# Fitting a minibinder to the lipoprotein TssJ

How can a small helical protein cover an oily surface while also satisfying the polar groups around it? That is the problem at this site on TssJ, a type VI secretion system lipoprotein from Methylococcaceae, where aromatic and aliphatic side chains lie close to charges and backbone amides. All structures and outcomes here are computed from models of the interface, not measured.

Target sequence: MKRYFLLSIVNFMLLGCAGDPPLQPLPPPPTIVNLQIDAASNLNADNNGNGAPVMLRIYELRERSAFQSSDFFALFNNDQATLAADLVRKQELLLTPGETKKLTIKPDDNVRSLGFFAGFRQLDTAQWRAVAEFQLNRSQTYNVKLQNNQLSVAPAP

Starting binder sequence: MPSEDDLIDEFLGQIMRQHMRQLVRKYRAAGASPAAIRRALRKLRKRFRRYRRAWKKRRREQQ

The predicted pose of the binder on its target:
């Protein structure tokens, strides 16, 4: 019993002192996506031109194609089923005319895109969908602009 | 200043009316009966009531 105990101690100390461990690769930098959200005074305007509130959903997606091919009503009413395995996480914001918001997203490793969905009341000429394909392992900023029934997303300078 | 509950109600009122118009248009084009349209509208209103309750609950939990 003492002999096995001494061998165990010596083996443990030899492993700790046996030589330099191999260099471990540096961990990748975190992925951080900053959103600057600007809602214009004419946001979601009615027929008189008065701005109105709008729901903005931000989807964290493994893959963008189901989101981009989906119908407005399918996304609004049944986004979980419509996006299925592509949907990792969502957030819902209620935006008011003239409002600005800042939001930070730290996507999980399996997320490749952000999908933006705005619940505009006038769909016939609406741009209610946008996608941002961010790069992994860096900090990046997108400007998210909502004017009337137009949603746009672009990298910030 | 309107509460967030009031803003949620305003938004859902607007978009629910849009959904109802689209549903009626689509069902009529497909030749659906008035009774089928009424059933579909009741289902749609029930879905919106559930959505409204869930949204207001999530918002209160964030405060």
């Amino acid at each position: 019993m003492k002999r096995y105990f001494l061998l165990s101690i010596v083996n443990f100390m030899l492993l700790g002192c046996a030589g330099d461990p191999p260099l471990q690769p540096l961990p990748p930098p975190p992925t951080i996506v900053n959103l600057q959200i600007d809602a214009a005074s004419n946001l979601n305007a009615d027929n008189n031109g008065n701005g109105a509130p709008v729901m903005l959903r931000i989807y964290e997606l493994r893959e963008r194609s189901a989101f981009q091919s989906s119908d407005f009503f399918a996304l609004f009413n049944n986004d979980q089923a419509t996006l299925a395995a592509d949907l990792v996480r969502k957030q819902e914001l209620l935006l008011t005319p003239g409002e600005t918001k800042k939001l930070t997203i730290k996507p999980d490793d399996n997320v490749r895109s952000l999908g933006f969905f705005a619940g505009f009341r006038q769909l016939d000429t609406a741009q209610w969908r946008a996608v941002a394909e961010f790069q992994l392992n860096r900090s990046q900023t997108y400007n998210v602009k909502l004017q009337n029934n137009q949603l746009s997303v672009a990298p910030a300078p | 200043m309107p509460s967030e509950d009031d803003l949620i109600d305003e938004f859902l009122g607007q978009i629910m009316r849009q959904h109802m118009r689209q549903l009626v248009r689509k069902y009529r084009a497909a030749g659906a009966s008035p009774a089928a349209i009424r059933r579909a509208l009741r289902k749609l209103r029930k879905r919106f009531r559930r959505y409204r309750r869930a949204w207001k609950k999530r918002r209160r939990e964030q405060q």

The 63-residue binder meets the target with two helices. Each variant is made from, and compared with, the best design so far, called the working design.

## 1. H19N

Does H19N, in the binder's first helix, compromise binding? Yes, predicted binding is weaker.

His19 lies against the target's Phe73 and Phe76 and hydrogen bonds to its Asn77. The variant cannot be placed reliably. Asparagine can also hydrogen bond, so the missing ring or shorter reach may be the problem.

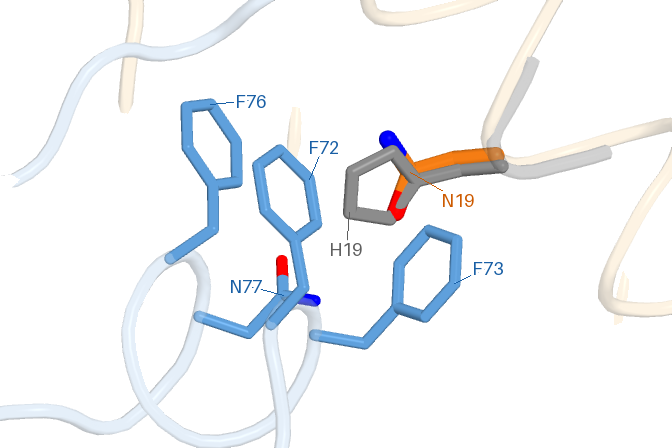
H19N, laid onto the earlier pose, near Phe73, Phe76 and Asn77, with the old side chain gray, the new one orange and target residues blue. The close-ups each come from a single predicted structure, whose polar contacts are dashed; the text counts only contacts that most of the models share.

## 2. E10R and Y51H

Following E10R in the first helix and Y51H in the second, how does the binder compare? It is predicted to bind worse.

Glu10 rests on the target's Pro53, and Tyr51 hydrogen bonds to the target's Arg57 and Glu92. The variant has no dependable pose. Histidine may fall short of that charged pair, but the charge reversal at position 10 could also contribute.

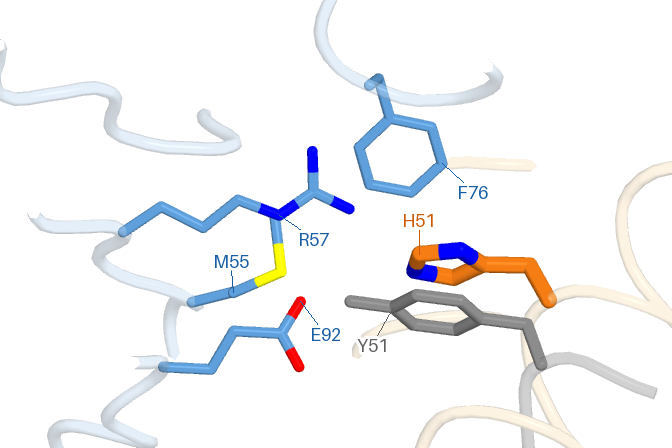
Y51H near the target's Met55, Arg57, Phe76 and Glu92.

## 3. Q14R

Is Q14R, in the first helix, worth making? Probably not, as binding is predicted to fall.

Gln14 leans on the target's Arg121 and hydrogen bonds to it. The model finds no convincing placement for the variant, plausibly because the mutation sets one positive charge beside another.

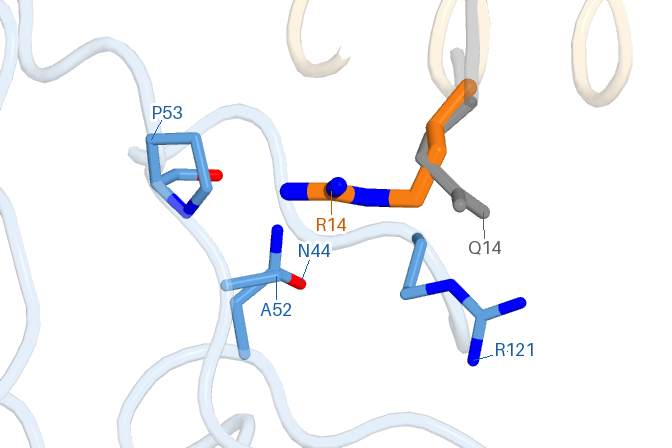
Q14R, laid onto the earlier pose, near the target's Asn44, Pro53 and Arg121.

## 4. I8W and R47Y

With I8W in the first helix and R47Y in the second, would the binder hold on more firmly? No, less firmly, by prediction.

Ile8 touches the target's Leu94, while Arg47 hydrogen bonds to the target's Asn78 and the backbone of Asn77. The variant's position is uncertain. Either tryptophan's bulk or the loss of arginine's flexible hydrogen-bond donor could be responsible.

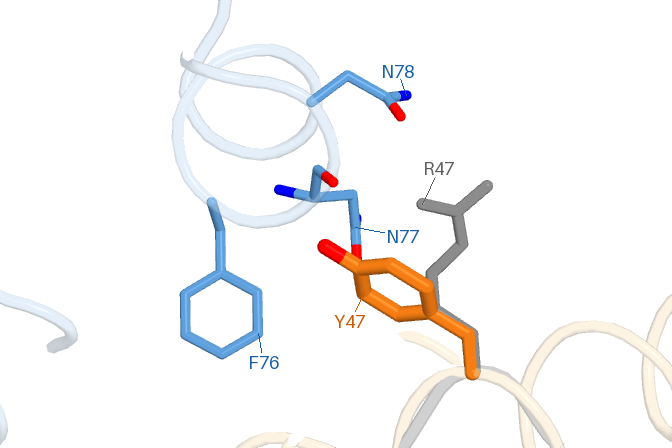
R47Y, laid onto the earlier pose, near the target's Phe76, Asn77 and Asn78.

## 5. Q22H and W55Y

Do Q22H in the first helix and W55Y in the second cost any binding? No, they bring a predicted gain, and this variant becomes the working design.

His22 lies on the target's Phe73, as the glutamine did. The binder's Trp55 covers the target's Met55 and Leu94, whereas Tyr55 here reaches only the methionine. The binder's Leu7 also gains the target's Pro53. A ring may suit Phe73, or the smaller aromatic may let the helices settle, but neither mutation can be credited alone.

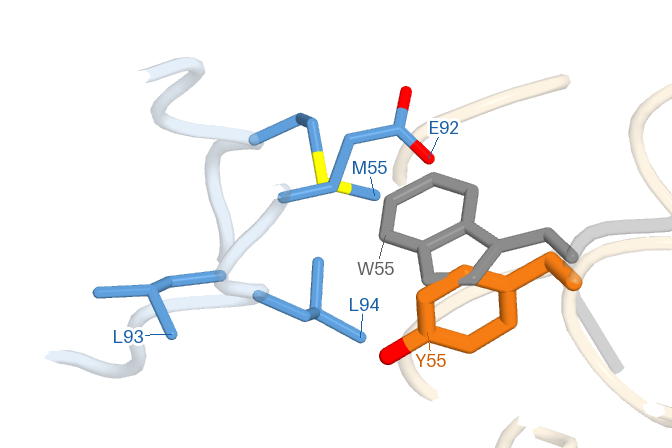
W55Y near the target's Met55, Glu92 and Leu94.

## 6. Q18Y and Y51Q

Is binding compromised by Q18Y in the first helix with Y51Q in the second? Yes, the predicted loss is large.

Gln18 fits against the target's Phe73, Arg121 and Leu123 and hydrogen bonds to the Arg121 backbone. Tyr51 bonds to the target's Glu92. No trustworthy pose emerges. Although both new residues can hydrogen bond, their polar groups probably land in different places.

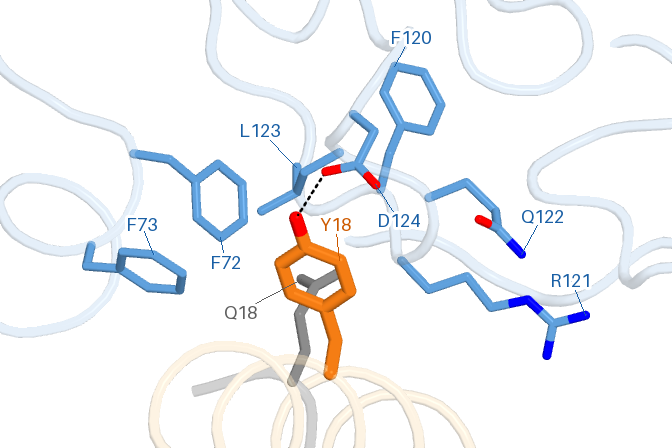
Q18Y near the target's Phe73, Phe120, Arg121 and Leu123.

## 7. L7Y and F11L

After L7Y and F11L, both in the first helix, how does the binder fare? Its computed binding is far worse.

Leu7 touches the target's Pro53, Leu94 and Thr96. Phe11 sits among the target's Pro53, Val54, Met55, Phe76, Leu94 and Gly119. The variant cannot be docked with confidence. Leucine may underfill the ring's space, and tyrosine may crowd position 7.

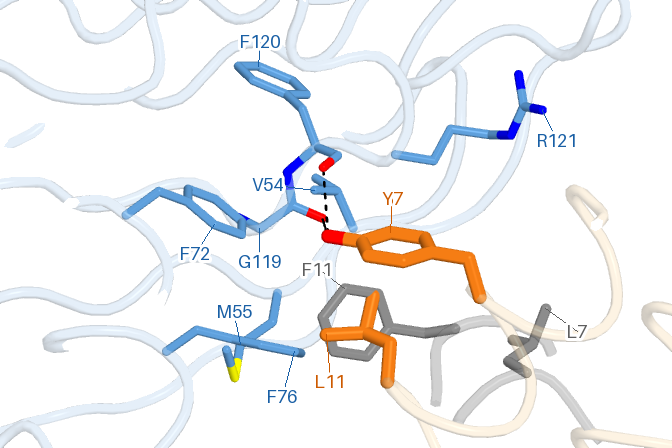
F11L with L7Y, shown with the target's Val54, Met55, Phe76 and Gly119.

## 8. I15M

Is I15M, in the first helix, worth it? Probably, yes. A gain in binding is predicted, and the mutation joins the working design.

Met15 meets the same target residues as Ile15, namely Phe72, Phe76 and Gly119, while the binder's Gln14 gains a hydrogen bond to the Gly119 backbone. Unbranched, flexible methionine probably molds to the aromatic rings better than isoleucine does.

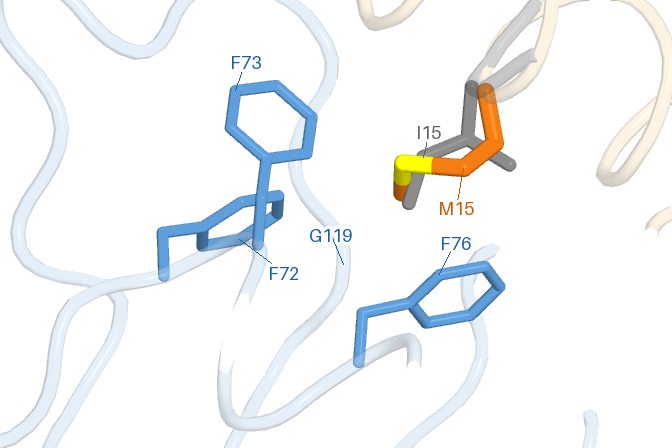
I15M near the target's Phe72, Phe76 and Gly119.

## 9. H19W

Would H19W, in the first helix, give a firmer hold? No, the modelled hold is much weaker.

Trp19 keeps histidine's contact with the target's Phe73 and touches Asn77, but no longer hydrogen bonds to it. The binder's Gln14 loses its bond to Gly119, and Gln18 trades the target's Phe120 backbone for that of Arg121. Together with H19N, this suggests that the position needs both histidine's size and its hydrogen-bond geometry.

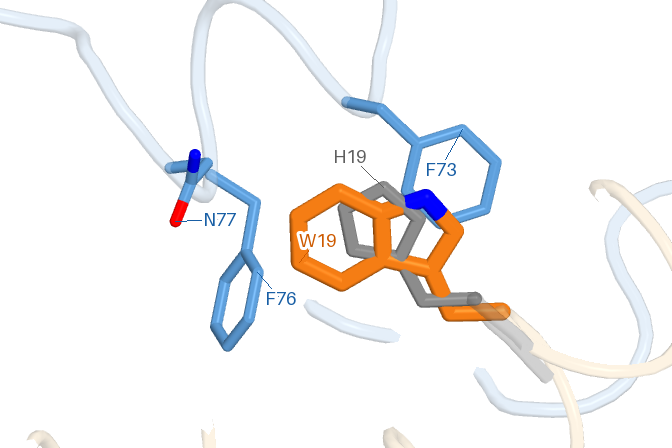
H19W near the target's Phe73, Phe76 and Asn77.

## 10. E10Y and F11A

Do E10Y and F11A, neighbors in the first helix, cost anything? Yes, a great deal of predicted binding is lost.

Tyr10 adds the target's Ala52 to the existing Pro53 contact. Ala11 reaches only Pro53 and Val54, giving up the target's Met55, Phe76, Leu94 and Gly119. The binder's Leu7 also leaves Thr96, and Ile8 leaves Leu94. The gap left by the phenylalanine is the likeliest cause, though it is not tested alone.

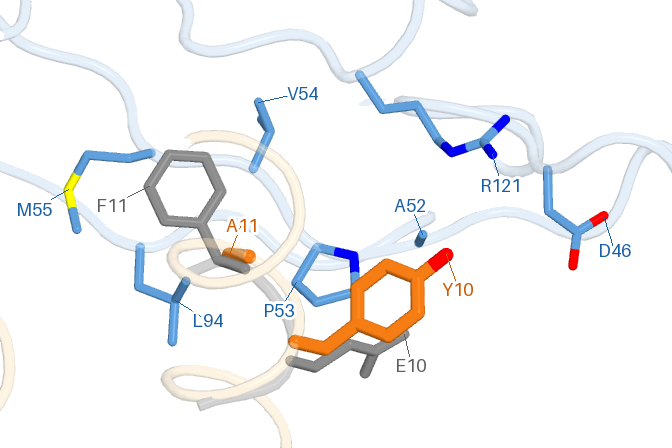
F11A with E10Y near the target's Ala52, Pro53, Val54, Met55 and Leu94.

## 11. F48H

Does F48H, in the second helix, compromise binding? No, predicted binding is about the same, and the working design keeps Phe48.

Phe48 rests on the target's Phe76, while His48 only grazes Phe76 and Asn77. This contact appears to contribute little, perhaps because other binder residues also cover Phe76.

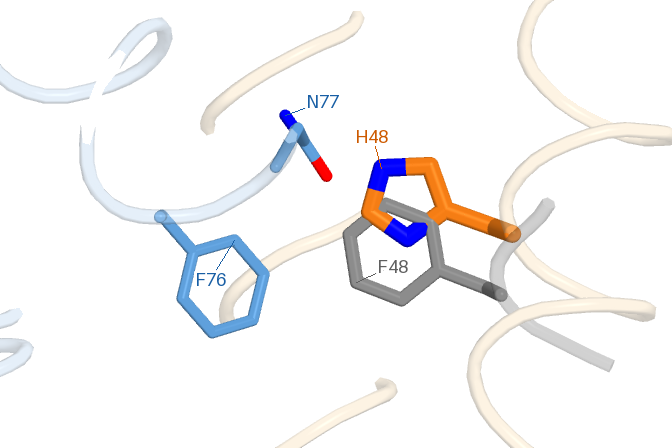
F48H near the target's Phe76 and Asn77.

## 12. F11Y and Y51W

Following F11Y in the first helix and Y51W in the second, how does the binder compare? It is expected to bind far worse.

Phe11 occupies the nonpolar patch around the target's Val54 and Met55. Tyr51 touches the target's Phe76 and bonds to Arg57 and Glu92. The variant has no reliable pose. One mutation may bury a hydroxyl without a partner, while the other removes a hydroxyl that has partners.

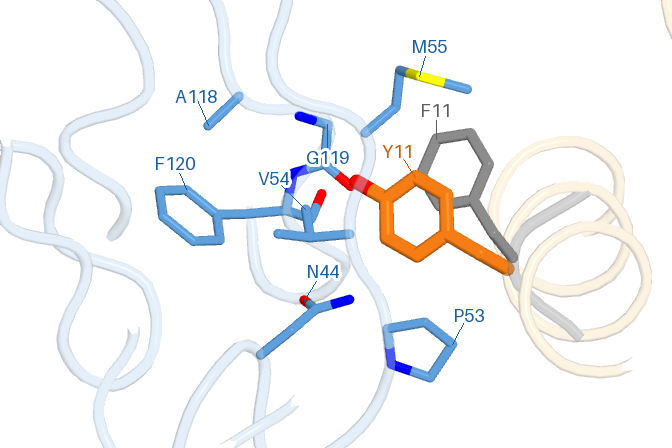
F11Y, laid onto the earlier pose, near the target's Val54, Met55 and Gly119.

## 13. E10R and R58H

Are E10R in the first helix and R58H in the second worth making? Not for binding. Little change is expected, and neither is kept.

Glu10's contact with the target's Pro53 and Arg58's salt bridge to the target's Glu92 both disappear, and neither replacement touches the target consistently. The binder's Arg17 also leaves the like-charged target Arg121, which may compensate. Tolerance of E10R here points toward Y51H as the problem in variant 2, although the backgrounds differ.

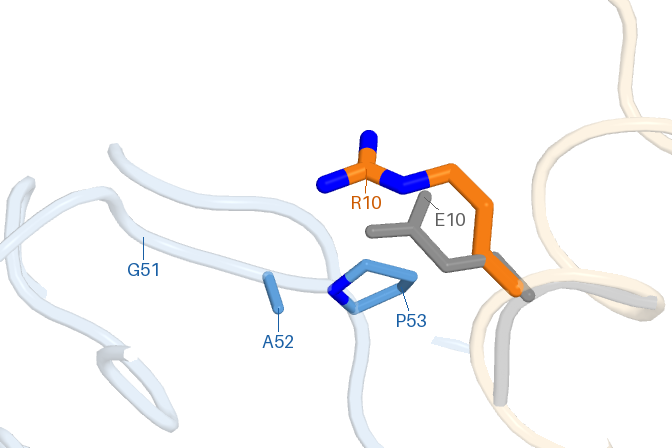
E10R near the target's Gly51, Ala52 and Pro53.

## 14. E10F and Y51W

Would E10F in the first helix with Y51W in the second tighten the grip? No, the predicted grip is far looser.

Phe10 stays on the target's Pro53. Trp51 touches the target's Met55 but gives up tyrosine's contact with Phe76 and its bonds to Arg57 and Glu92. The binder's Ile8 and Phe11 both lose the target's Leu94. Suspicion falls on Trp51, which is shared with variant 12 but never isolated.

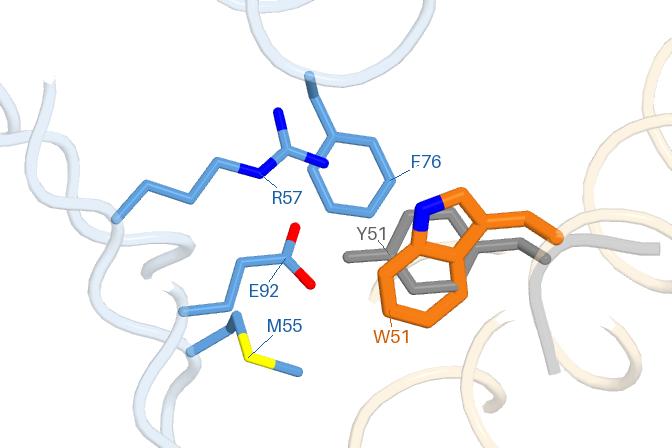
Y51W near the target's Met55, Arg57, Phe76 and Glu92.

## 15. L7A and E10I

Do L7A and E10I, both in the first helix, cost any binding? No, computed binding improves, and both enter the working design.

Ala7 keeps the target's Pro53 and exchanges Thr96 for Leu94. Ile10 replaces a charged side chain with a nonpolar one on Pro53. The binder's His19 gains the target's Phe76, Gln18 adds a bond to the Arg121 backbone, and Arg17 moves away from Arg121, though Gln14 loses its Gly119 bond. Together, the mutations may seat the helix better.

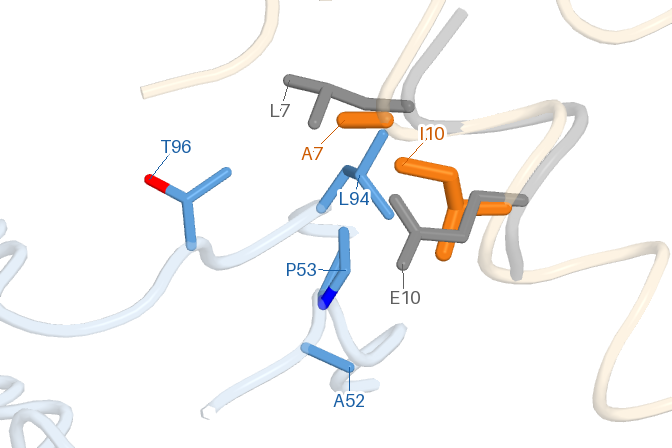
L7A and E10I near the target's Ala52, Pro53, Leu94 and Thr96.

## 16. I8M and Q18K

Do I8M and Q18K, both in the first helix, compromise binding? Yes, it is predicted to weaken.

Met8 keeps the target's Leu94 and adds Met55, while the binder's Ala7 loses Leu94. Gln18 bonds to the target's backbone at Phe120 and Arg121, but Lys18 retains only the Arg121 bond. That loss and the added positive charge near Arg121 could explain the decline, though Met8 may share responsibility.

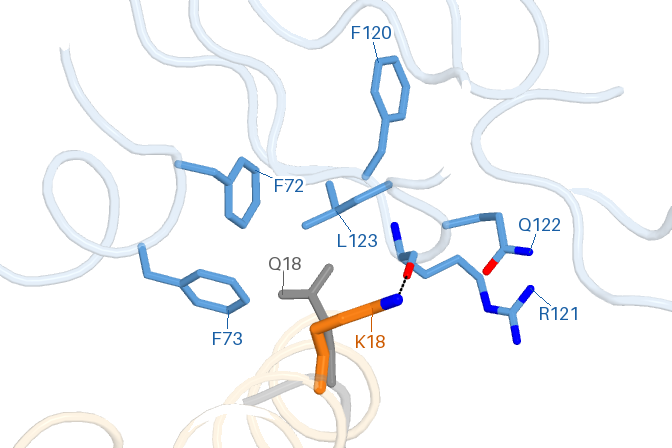
Q18K near the target's Phe73, Phe120, Arg121 and Leu123.

## 17. Y55R

Following Y55R, in the second helix, how does the binder compare? Its predicted binding is far worse.

In the working design, the binder's Tyr55 covers the target's Met55 and Leu94. The arginine variant cannot be confidently positioned. Since both tryptophan and tyrosine sit on this oily patch, it probably favors an aromatic face over a charged chain.

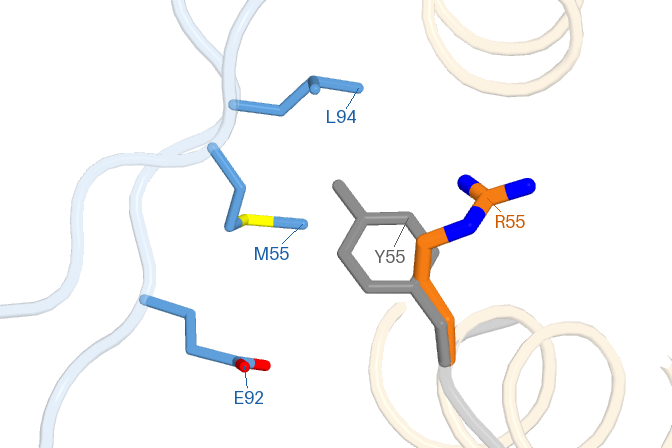
Y55R, laid onto the earlier pose, near the target's Met55, Glu92 and Leu94.

## The final design

The best design is variant 15, carrying L7A, E10I, I15M, Q22H and W55Y. It is predicted to bind far better than the starting binder, with a confidently modelled interface.

Final binder sequence: MPSEDDAIDIFLGQMMRQHMRHLVRKYRAAGASPAAIRRALRKLRKRFRRYRRAYKKRRREQQ

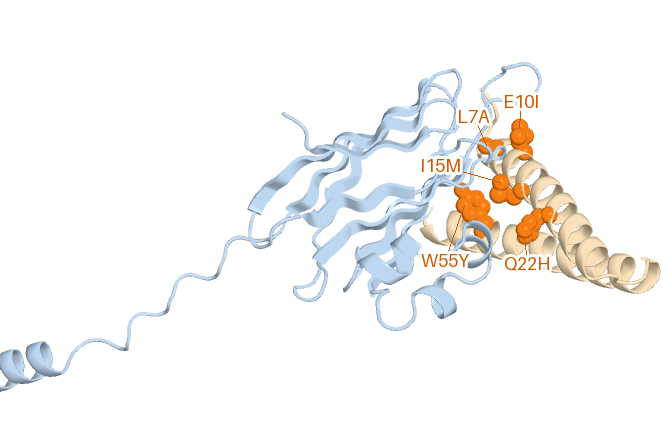
The final complex, with the target pale blue, the binder pale orange and side chains that differ from the start as orange spheres.

## What this target wants

The predictions favor a nonpolar center, with the binder's Phe11 among the target's Val54, Met55, Phe76 and Leu94, flexible Met15 against Phe72 and Phe76, and an aromatic residue at position 55. Nearby, they favor small Ala7 paired with Ile10 on the target's Pro53, and His22 on Phe73 as introduced alongside Tyr55.

Around that center, they favor closely matched polar groups: the binder's Gln14 beside the target's Asn44 and Arg121, Gln18 on the Phe120 and Arg121 backbone, His19 at Asn77, and Tyr51 at Glu92. Binder positions 48 and 58 appear more forgiving.

The predictions argue against positive charge next to the target's Arg121, arginine at binder position 55, and exchanging His19 for asparagine or tryptophan. Phe11 and Tyr51 also look best left alone, since every variant that alters either loses predicted binding, though always in company with another mutation.